# Side-chain replacements in a minibinder for uridine kinase

The target was uridine kinase from Erysipelotrichales.

Target sequence: MFISTSFYFYTCEKSNCCRRIKMTIEQLITKLQEKDRFILAIDGMCGSGKSTLALELAHIFNAHVFCMDDFFLPQELRTLERYHMPGGNVHYERFLETVLKPLSEYKTIHYQPFDCTKMKLISDIQEIPYTPYNIIEGSYALRPELVPYYTDIIVLKITQQQQIERLTNRNPEKVSTFIEQWIPLENQYFEYYNIYETYPVITL

Starting minibinder: QPGRLSFRDAMLTYIFVARKLEANPGISREELLAQFREYFANYFGNEEGAEEKLAEAEDLFFMFFDAASEERKRQ

Computed backbone of the complex, before any changes:
């Protein structure tokens, strides 16, 4: 496929079916400010800025942030079958049961991040009283089992060039690992569930 | 903290073992460990705590290799 600068703009932007689901950060903030309660999911590929945006929004709203990276797989799920599953490399089942279901019921969260050094749940359970503003951030947050529990969903999108530049600037010695390992898994998930086509996209 | 594996570091050890065993089911533990050590020594490079992180990753290698071996016996 040949793409010139002018035709690249028209070719890529002709699939602007996302125009109706695109929003800006300011539009997102305005929408959230009108709510007495939200459970916002922020998904996006590595390098897209999910964590930064989540922290900025948490500061604005005094919201609690829950990270998908706190939910590593238990031993019985560390299988080749699970490895090949789109979005399978986070323990979304435990996230659903211990975070999203209690949030939907206005309950205290008994939070136990997974300790990747000890390969087990942290023994000191964090008691997080219910608050009305909550943000979930991380890749794979939009697994179908989790989606019904979110009040609001956004997806951060960047170009592959921007992604590689950001990952290179952040971790130059590890960028090949992102290209070879993490990006292909994330692409599989995003493609399988049509993430960019289904949910509101913010381009940063 | 030096010597602490991140979520991605730990997942990479799991994926490395799983993919290598998928590609070469008969690989010996010793040969796979040698490949693992070479890969992760380069992966951690000269970052702070690299030696400690490599030692922690090797502990995970044995855990993941043993778990994969038990799964094969059930098949």
């Amino acid at each position: 496929m040949f793409i010139s600068t002018s035709f690249y703009f028209y070719t890529c932007e002709k699939s602007n079916c996302c125009r109706r689901i695109k929003m800006t950060i300011e539009q997102l903030i305005t929408k959230l400010q009108e709510k007495d309660r939200f459970i916002l999911a922020i998904d996006g590929m590595c390098g897209s800025g999910k964590s930064t945006l989540a922290l900025e929004l948490a500061h604005i709203f005094n919201a609690h942030v829950f990270c998908m990276d706190d939910f590593f797989l238990p031993q019985e799920l560390r299988t080749l079958e699970r490895y090949h599953m789109p979005g399978g490399n986070v323990h979304y089942e435990r996230f659903l049961e211990t975070v999203l279901k209690p949030l939907s019921e206005y309950k205290t969260i008994h939070y136990q991040p997974f300790d990747c050094t000890k390969m087990k749940l942290i023994s000191d359970i964090q008691e997080i009283p219910y608050t009305p503003y909550n943000i979930i951030e991380g890749s794979y947050a939009l697994r179908p089992e989790l989606v019904p529990y979110y009040t609001d969903i956004i997806v951060l999108k960047i170009t592959q060039q921007q992604q590689i530049e950001r990952l290179t600037n952040r971790n130059p010695e590890k960028v090949s690992t992102f290209i070879e390992q993490w990006i292909p898994l994330e692409n599989q998930y995003f493609e399988y569930y049509n993430i960019y086509e289904t949910y509101p996209v913010i381009t940063l | 903290q030096p010597g602490r594996l991140s979520f991605r570091d730990a997942m990479l050890t799991y994926i490395f073992v799983a993919r290598k065993l998928e590609a070469n089911p008969g690989i010996s533990r010793e040969e796979l460990l040698a490949q693992f050590r070479e890969y992760f020594a380069n992966y951690f490079g000269n970052e702070e705590g690299a030696e400690e992180k490599l030692a922690e990753a090797e502990d995970l290698f044995f855990m993941f290799f043993d778990a994969a071996s038990e799964e094969r016996k059930r098949q």

All structures and outcomes described here are computed predictions that have not been checked by experiment.

## 1. I15→V

The replacement I15→V was predicted to be deleterious. In the binder's first helix, I15 rested against the target's Y83 and W182. Valine reached the same rings but, being one carbon smaller, probably filled the space less well. The starting design was kept.

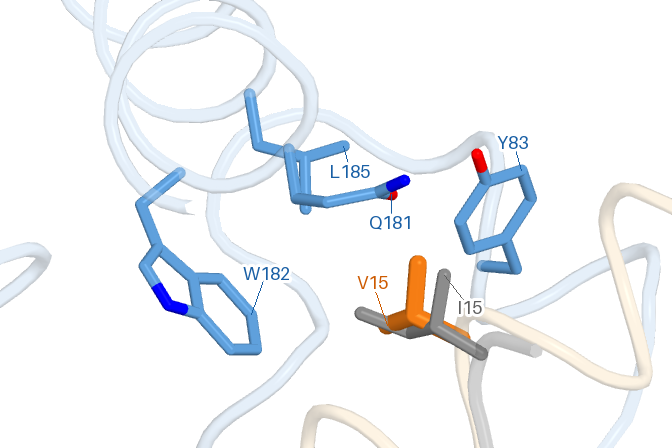
I15→V near target Y83, Q181, W182 and L185, with the old side chain gray, the new one orange and target residues blue. The close-ups each come from a single predicted structure, whose polar contacts are dashed; only those that persist from model to model count as bonds in the text.

## 2. R8→L/G45→S

R8→L/G45→S was predicted to be neutral and was not kept. Leucine preserved R8's packing from helix 1 against target F178 and W182, but gave up its salt bridge to target E186, suggesting that the nonpolar contact mattered more. Binder loop position 45 only grazed target E173 in either form.

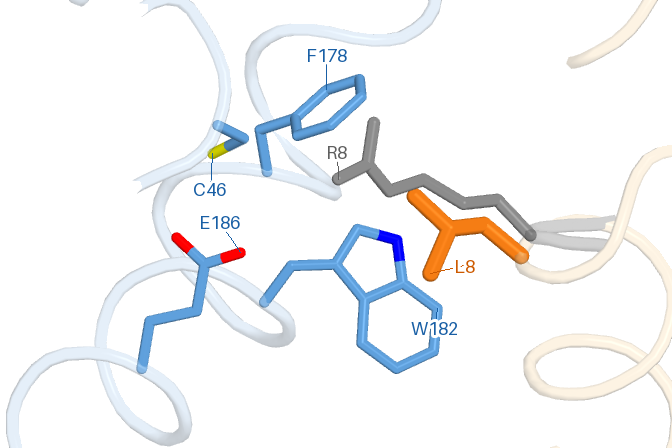
R8→L beside target C46, F178, W182 and E186.

## 3. I15→K/F64→S

The I15→K/F64→S variant ranked lower and was dropped. Lysine gained a hydrogen bond to target Q181 but lost contact with W182. In helix 3, serine gave up F64's packing against target R78 and M119. Either loss of hydrophobic surface could have been responsible.

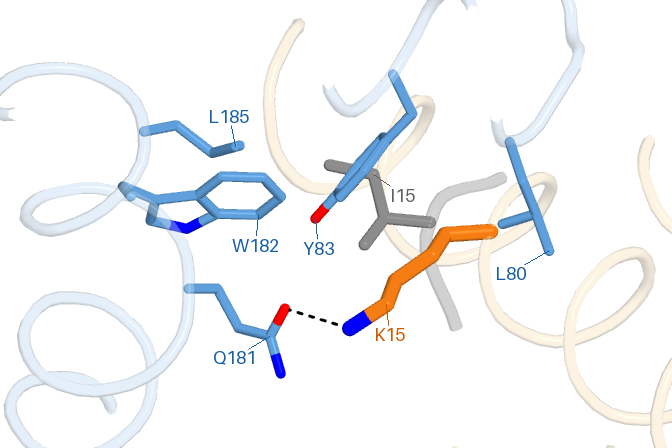
I15→K among target Y83, Q181, W182 and L185.

## 4. A10→M/A18→T

A10→M/A18→T brought a predicted loss, so both helix 1 alanines stayed. Methionine added target M119 to the existing contacts with F72 and C116, while threonine settled against target Y83. The added contacts do not explain the outcome, though crowding is possible.

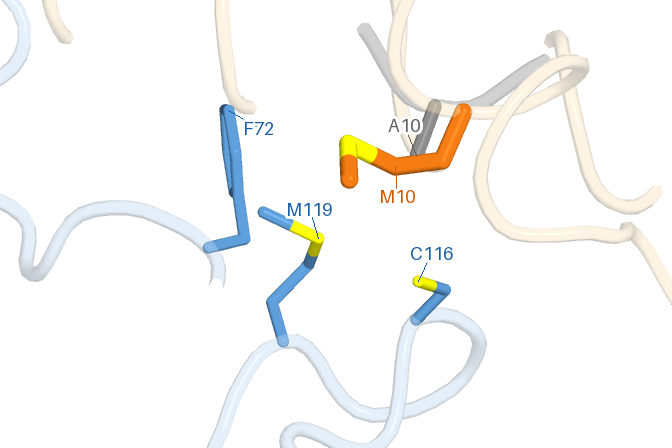
A10→M near target F72, C116 and M119.

## 5. A67→E

A67→E was computed to be favorable, and the variant became the best design so far. Alanine in helix 3 had hardly reached target Q75. The longer glutamate lay against it and formed a salt bridge with the target's positively charged R78, a likely source of the gain. Binder Y14 also picked up a hydrogen bond to that arginine's backbone.

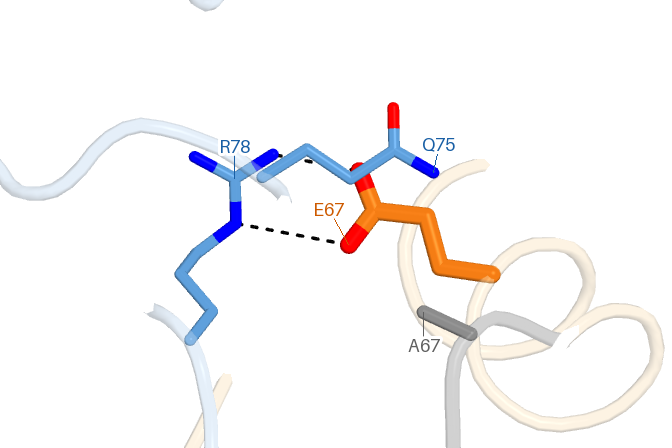
A67→E with target Q75 and R78.

## 6. F7→V/R19→S/Y43→R

F7→V/R19→S/Y43→R produced a large predicted loss and was discarded. In helix 1, valine lost F7's contacts with target F72 and V90, and serine lost R19's hydrogen bond to target Q181. In helix 2, arginine did not reproduce Y43's packing against target K174 and T177. The binder also shifted, separating its R8 from target F178, W182 and E186. No single replacement can be blamed.

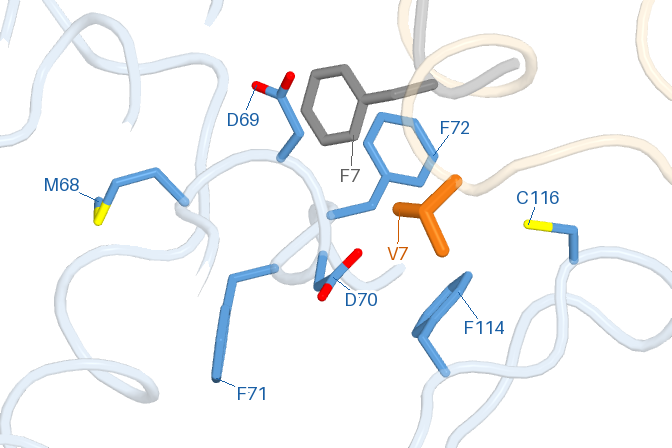
F7→V among target D69, D70, F72, F114 and C116.

## 7. L12→V/E67→L

L12→V/E67→L was computed to be unfavorable and was set aside. In helix 1, L12 had touched target T177, Q181 and W182, whereas valine reached only T177. Leucine at 67 removed the salt bridge to target R78. The result fits a useful role for that bridge, although both replacements may have contributed.

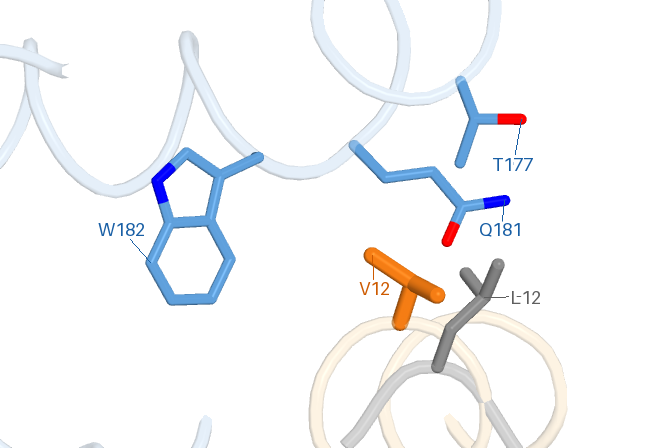
L12→V beside target T177, Q181 and W182.

## 8. F7→W/E47→Q/L60→V

F7→W/E47→Q/L60→V ranked lower than the best design so far. Tryptophan hydrogen-bonded to target D69 but no longer touched V90. Glutamine removed the salt bridge between the binder's loop and target K174, while valine in helix 3 still met target M119. The lost charge pair or the bulkier ring may have been costly, and none of the three was kept.

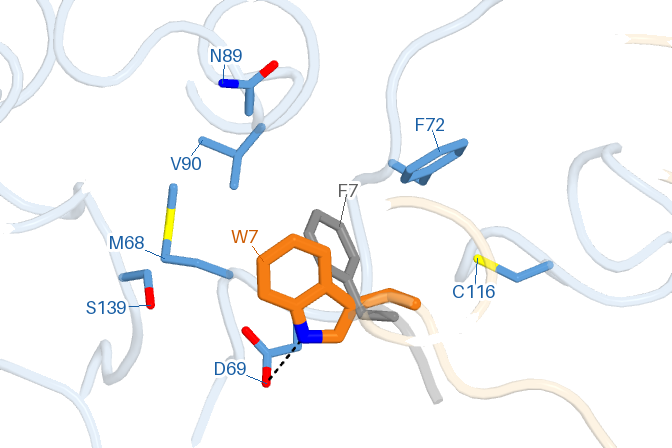
F7→W near target D69, F72 and V90.

## 9. S6→N

S6→N left the ranking essentially unchanged and was not adopted. Both small polar residues merely brushed target C116 from a binder loop, so there was apparently little to gain or lose.

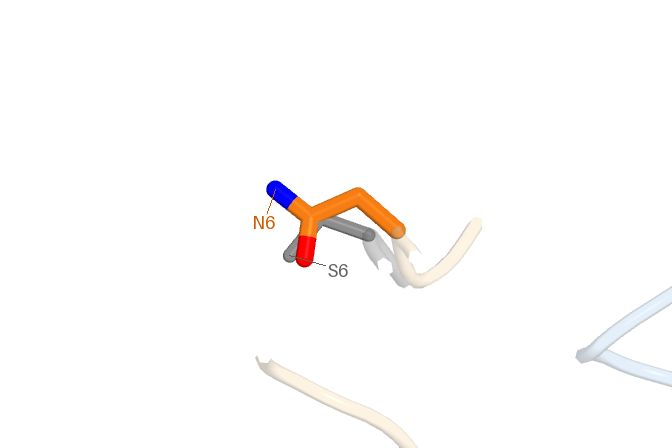
S6→N, with no target residue close enough to draw.

## 10. F64→V

F64→V was predicted to be neutral, and phenylalanine stayed. Valine lost the ring's packing against target R78 and M119. New contacts elsewhere, including binder L5 with target T117 and binder Y14 with target F72, may have compensated.

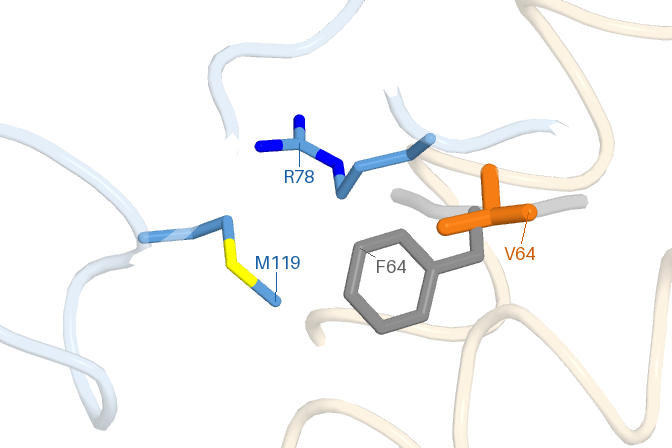
F64→V with target R78 and M119.

## 11. L12→S/R19→Q/E56→N

L12→S/R19→Q/E56→N gave a predicted gain, and all three replacements joined E67 in the best design so far. Serine exchanged leucine's packing for hydrogen bonds to target Q181 and W182, whose side chains both offer polar partners for a hydroxyl. Position 19 lost its hydrogen bond to target Q181, and position 56 in helix 3 lost one to target T117 while staying in contact. Serine's new bonds are a plausible explanation, but it was never tested alone.

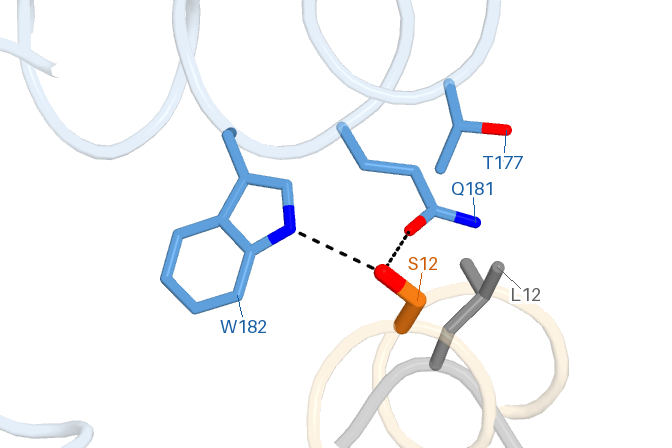
L12→S beside target T177, Q181 and W182.

## 12. D9→Y/M63→W

D9→Y/M63→W ranked far lower and was dropped. Tyrosine removed the salt bridge from D9 in helix 1 to target K174. In helix 3, tryptophan leaned on target Q75, abandoning methionine's contact with target M119. The lost charge pair, the extra bulk or both could account for the fall.

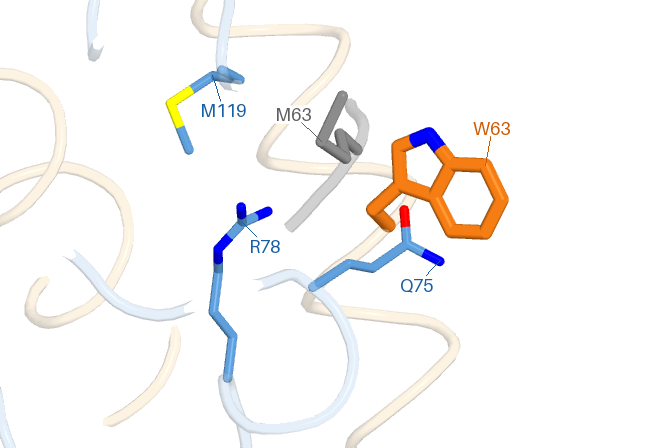
M63→W near target Q75, R78 and M119.

## 13. M11→W/E47→W/E71→L

M11→W/E47→W/E71→L was computed to be neutral and was not carried forward. In helix 1, W11 retained methionine's contacts with target F72, N89 and W182 and added L73 and Y83. Binder W47 traded the salt bridge with target K174 for contacts with P172 and E173. In helix 3, L71 lost glutamate's hold on target T79 and L80. Gains and losses may have canceled.

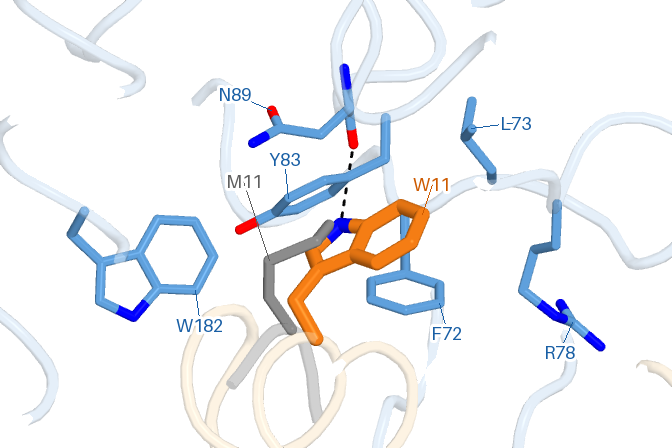
M11→W among target F72, L73, Y83, N89 and W182.

## 14. A68→I/R72→L

A68→I/R72→L was predicted to be beneficial, and both replacements entered the best design so far. Neither helix 3 position had made lasting contact with the target. Now both side chains nestled against target L80, probably extending the hydrophobic interface, though their separate contributions are unknown.

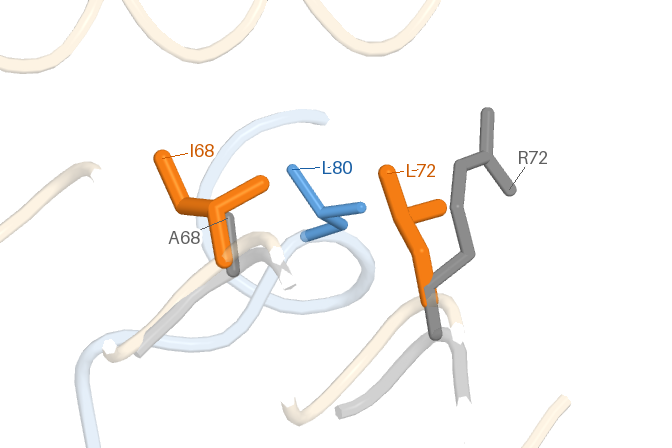
A68→I/R72→L around target L80.

## 15. E71→A

E71→A made no appreciable predicted difference and was not kept. Glutamate had lain against target T79 and L80 and hydrogen-bonded to the L80 backbone. Alanine did neither, suggesting that these contacts were dispensable.

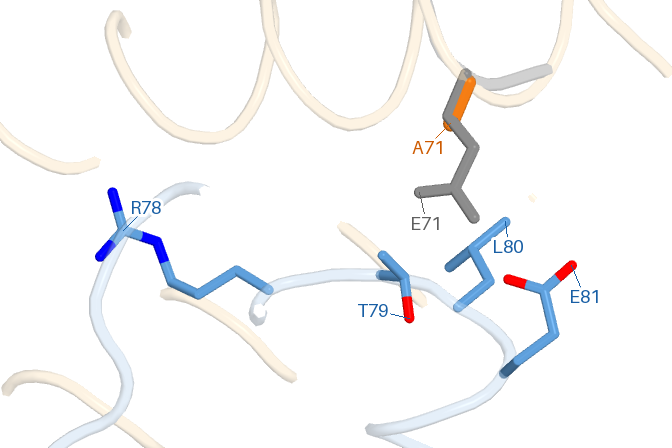
E71→A near target R78, T79, L80 and E81.

## 16. Y14→F/Q19→F/E71→D

Y14→F/Q19→F/E71→D ranked about level with the best design so far, which stayed in place. Binder F14 kept tyrosine's contact with target R78 but not Y83, and binder position 19 remained at the fringe. Aspartate preserved the hydrogen bond to the target's L80 backbone. The similar chemistry at 14 and 71 may explain the tolerance.

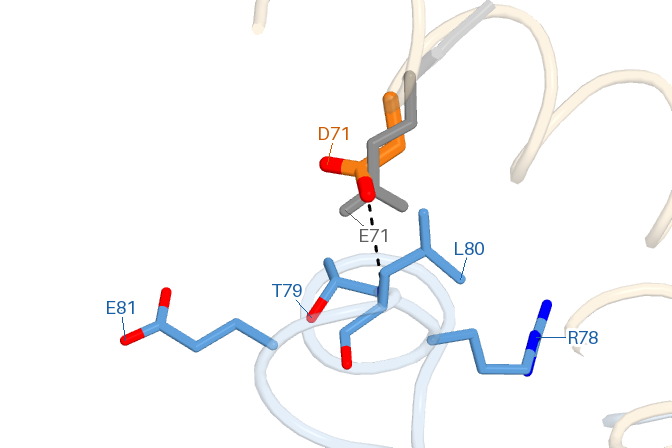
E71→D, one of this variant's replacements, beside target T79 and L80.

## 17. M63→I/E71→D

M63→I/E71→D was predicted to be neutral and was not adopted. Isoleucine lost the contact with target M119, while aspartate maintained those with target T79 and L80. Losing that methionine contact was therefore probably not enough to explain the large loss in variant 12.

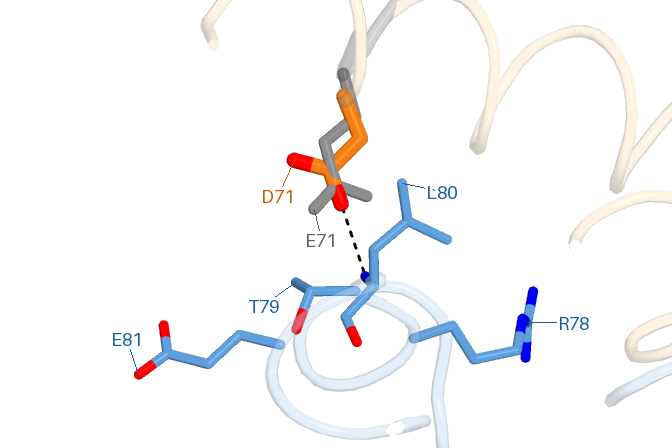
E71→D with target R78, T79, L80 and E81.

## 18. F7→N

F7→N was predicted to be deleterious and was rejected. Asparagine hydrogen-bonded to the backbone of target D69 but lost the ring's contacts with target V90 and W182. Binder R8 also switched its salt bridge from target E186 to D69. A small polar group seems a poor substitute for phenylalanine in this largely hydrophobic spot.

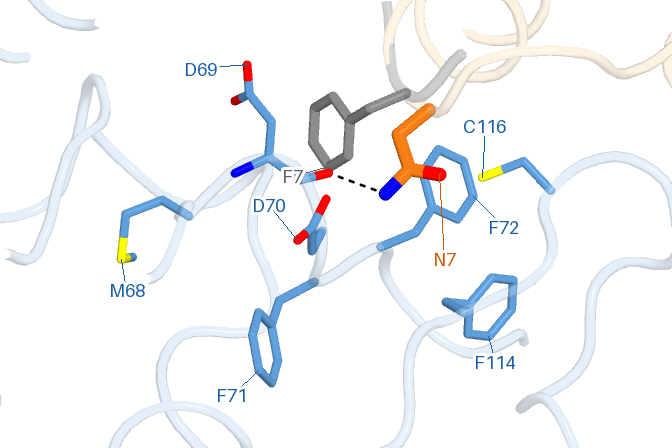
F7→N among target D69, F72 and C116.

## What this target wants from a binder

The overall best design was variant 14, which ranked far higher than the start and carried L12→S/R19→Q/E56→N/A67→E/A68→I/R72→L.

Final sequence: QPGRLSFRDAMSTYIFVAQKLEANPGISREELLAQFREYFANYFGNEEGAEEKLANAEDLFFMFFDEISEELKRQ

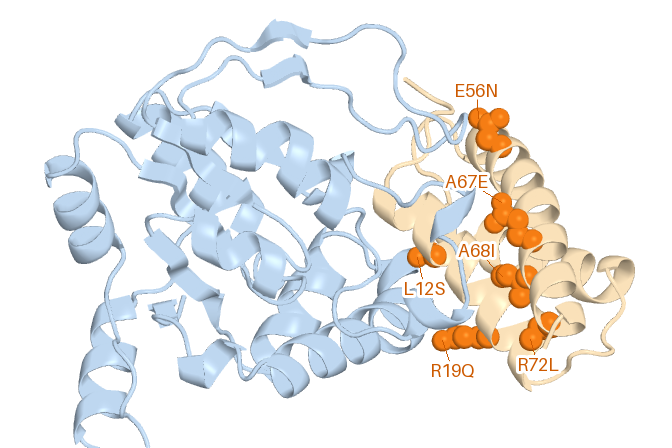
The final complex, with the target pale blue, the binder pale orange and side chains that differ from the start as orange spheres.

The predictions favor a hydrophobic core on binder helix 1, with phenylalanine at 7 against target F72, V90 and W182, and isoleucine at 15 against target Y83. Binder M11 and Y14 add to this surface. Serine at 12 supplies hydrogen bonds, although its benefit was seen only in combination.

On helix 3, they favor glutamate at 67 opposite target R78, and aliphatic side chains at 68 and 72 around target L80. They also tentatively support keeping binder D9 paired with target K174. Binder positions 6, 8, 64 and 71 each tolerated some change.

The predictions argue against valine at 15 and asparagine at 7. Less certainly, because the replacements came in groups, they disfavor charge at 15, enlarging both A10 and A18, and combining bulky aromatics at 9 and 63. Extra contacts alone did not guarantee a higher rank.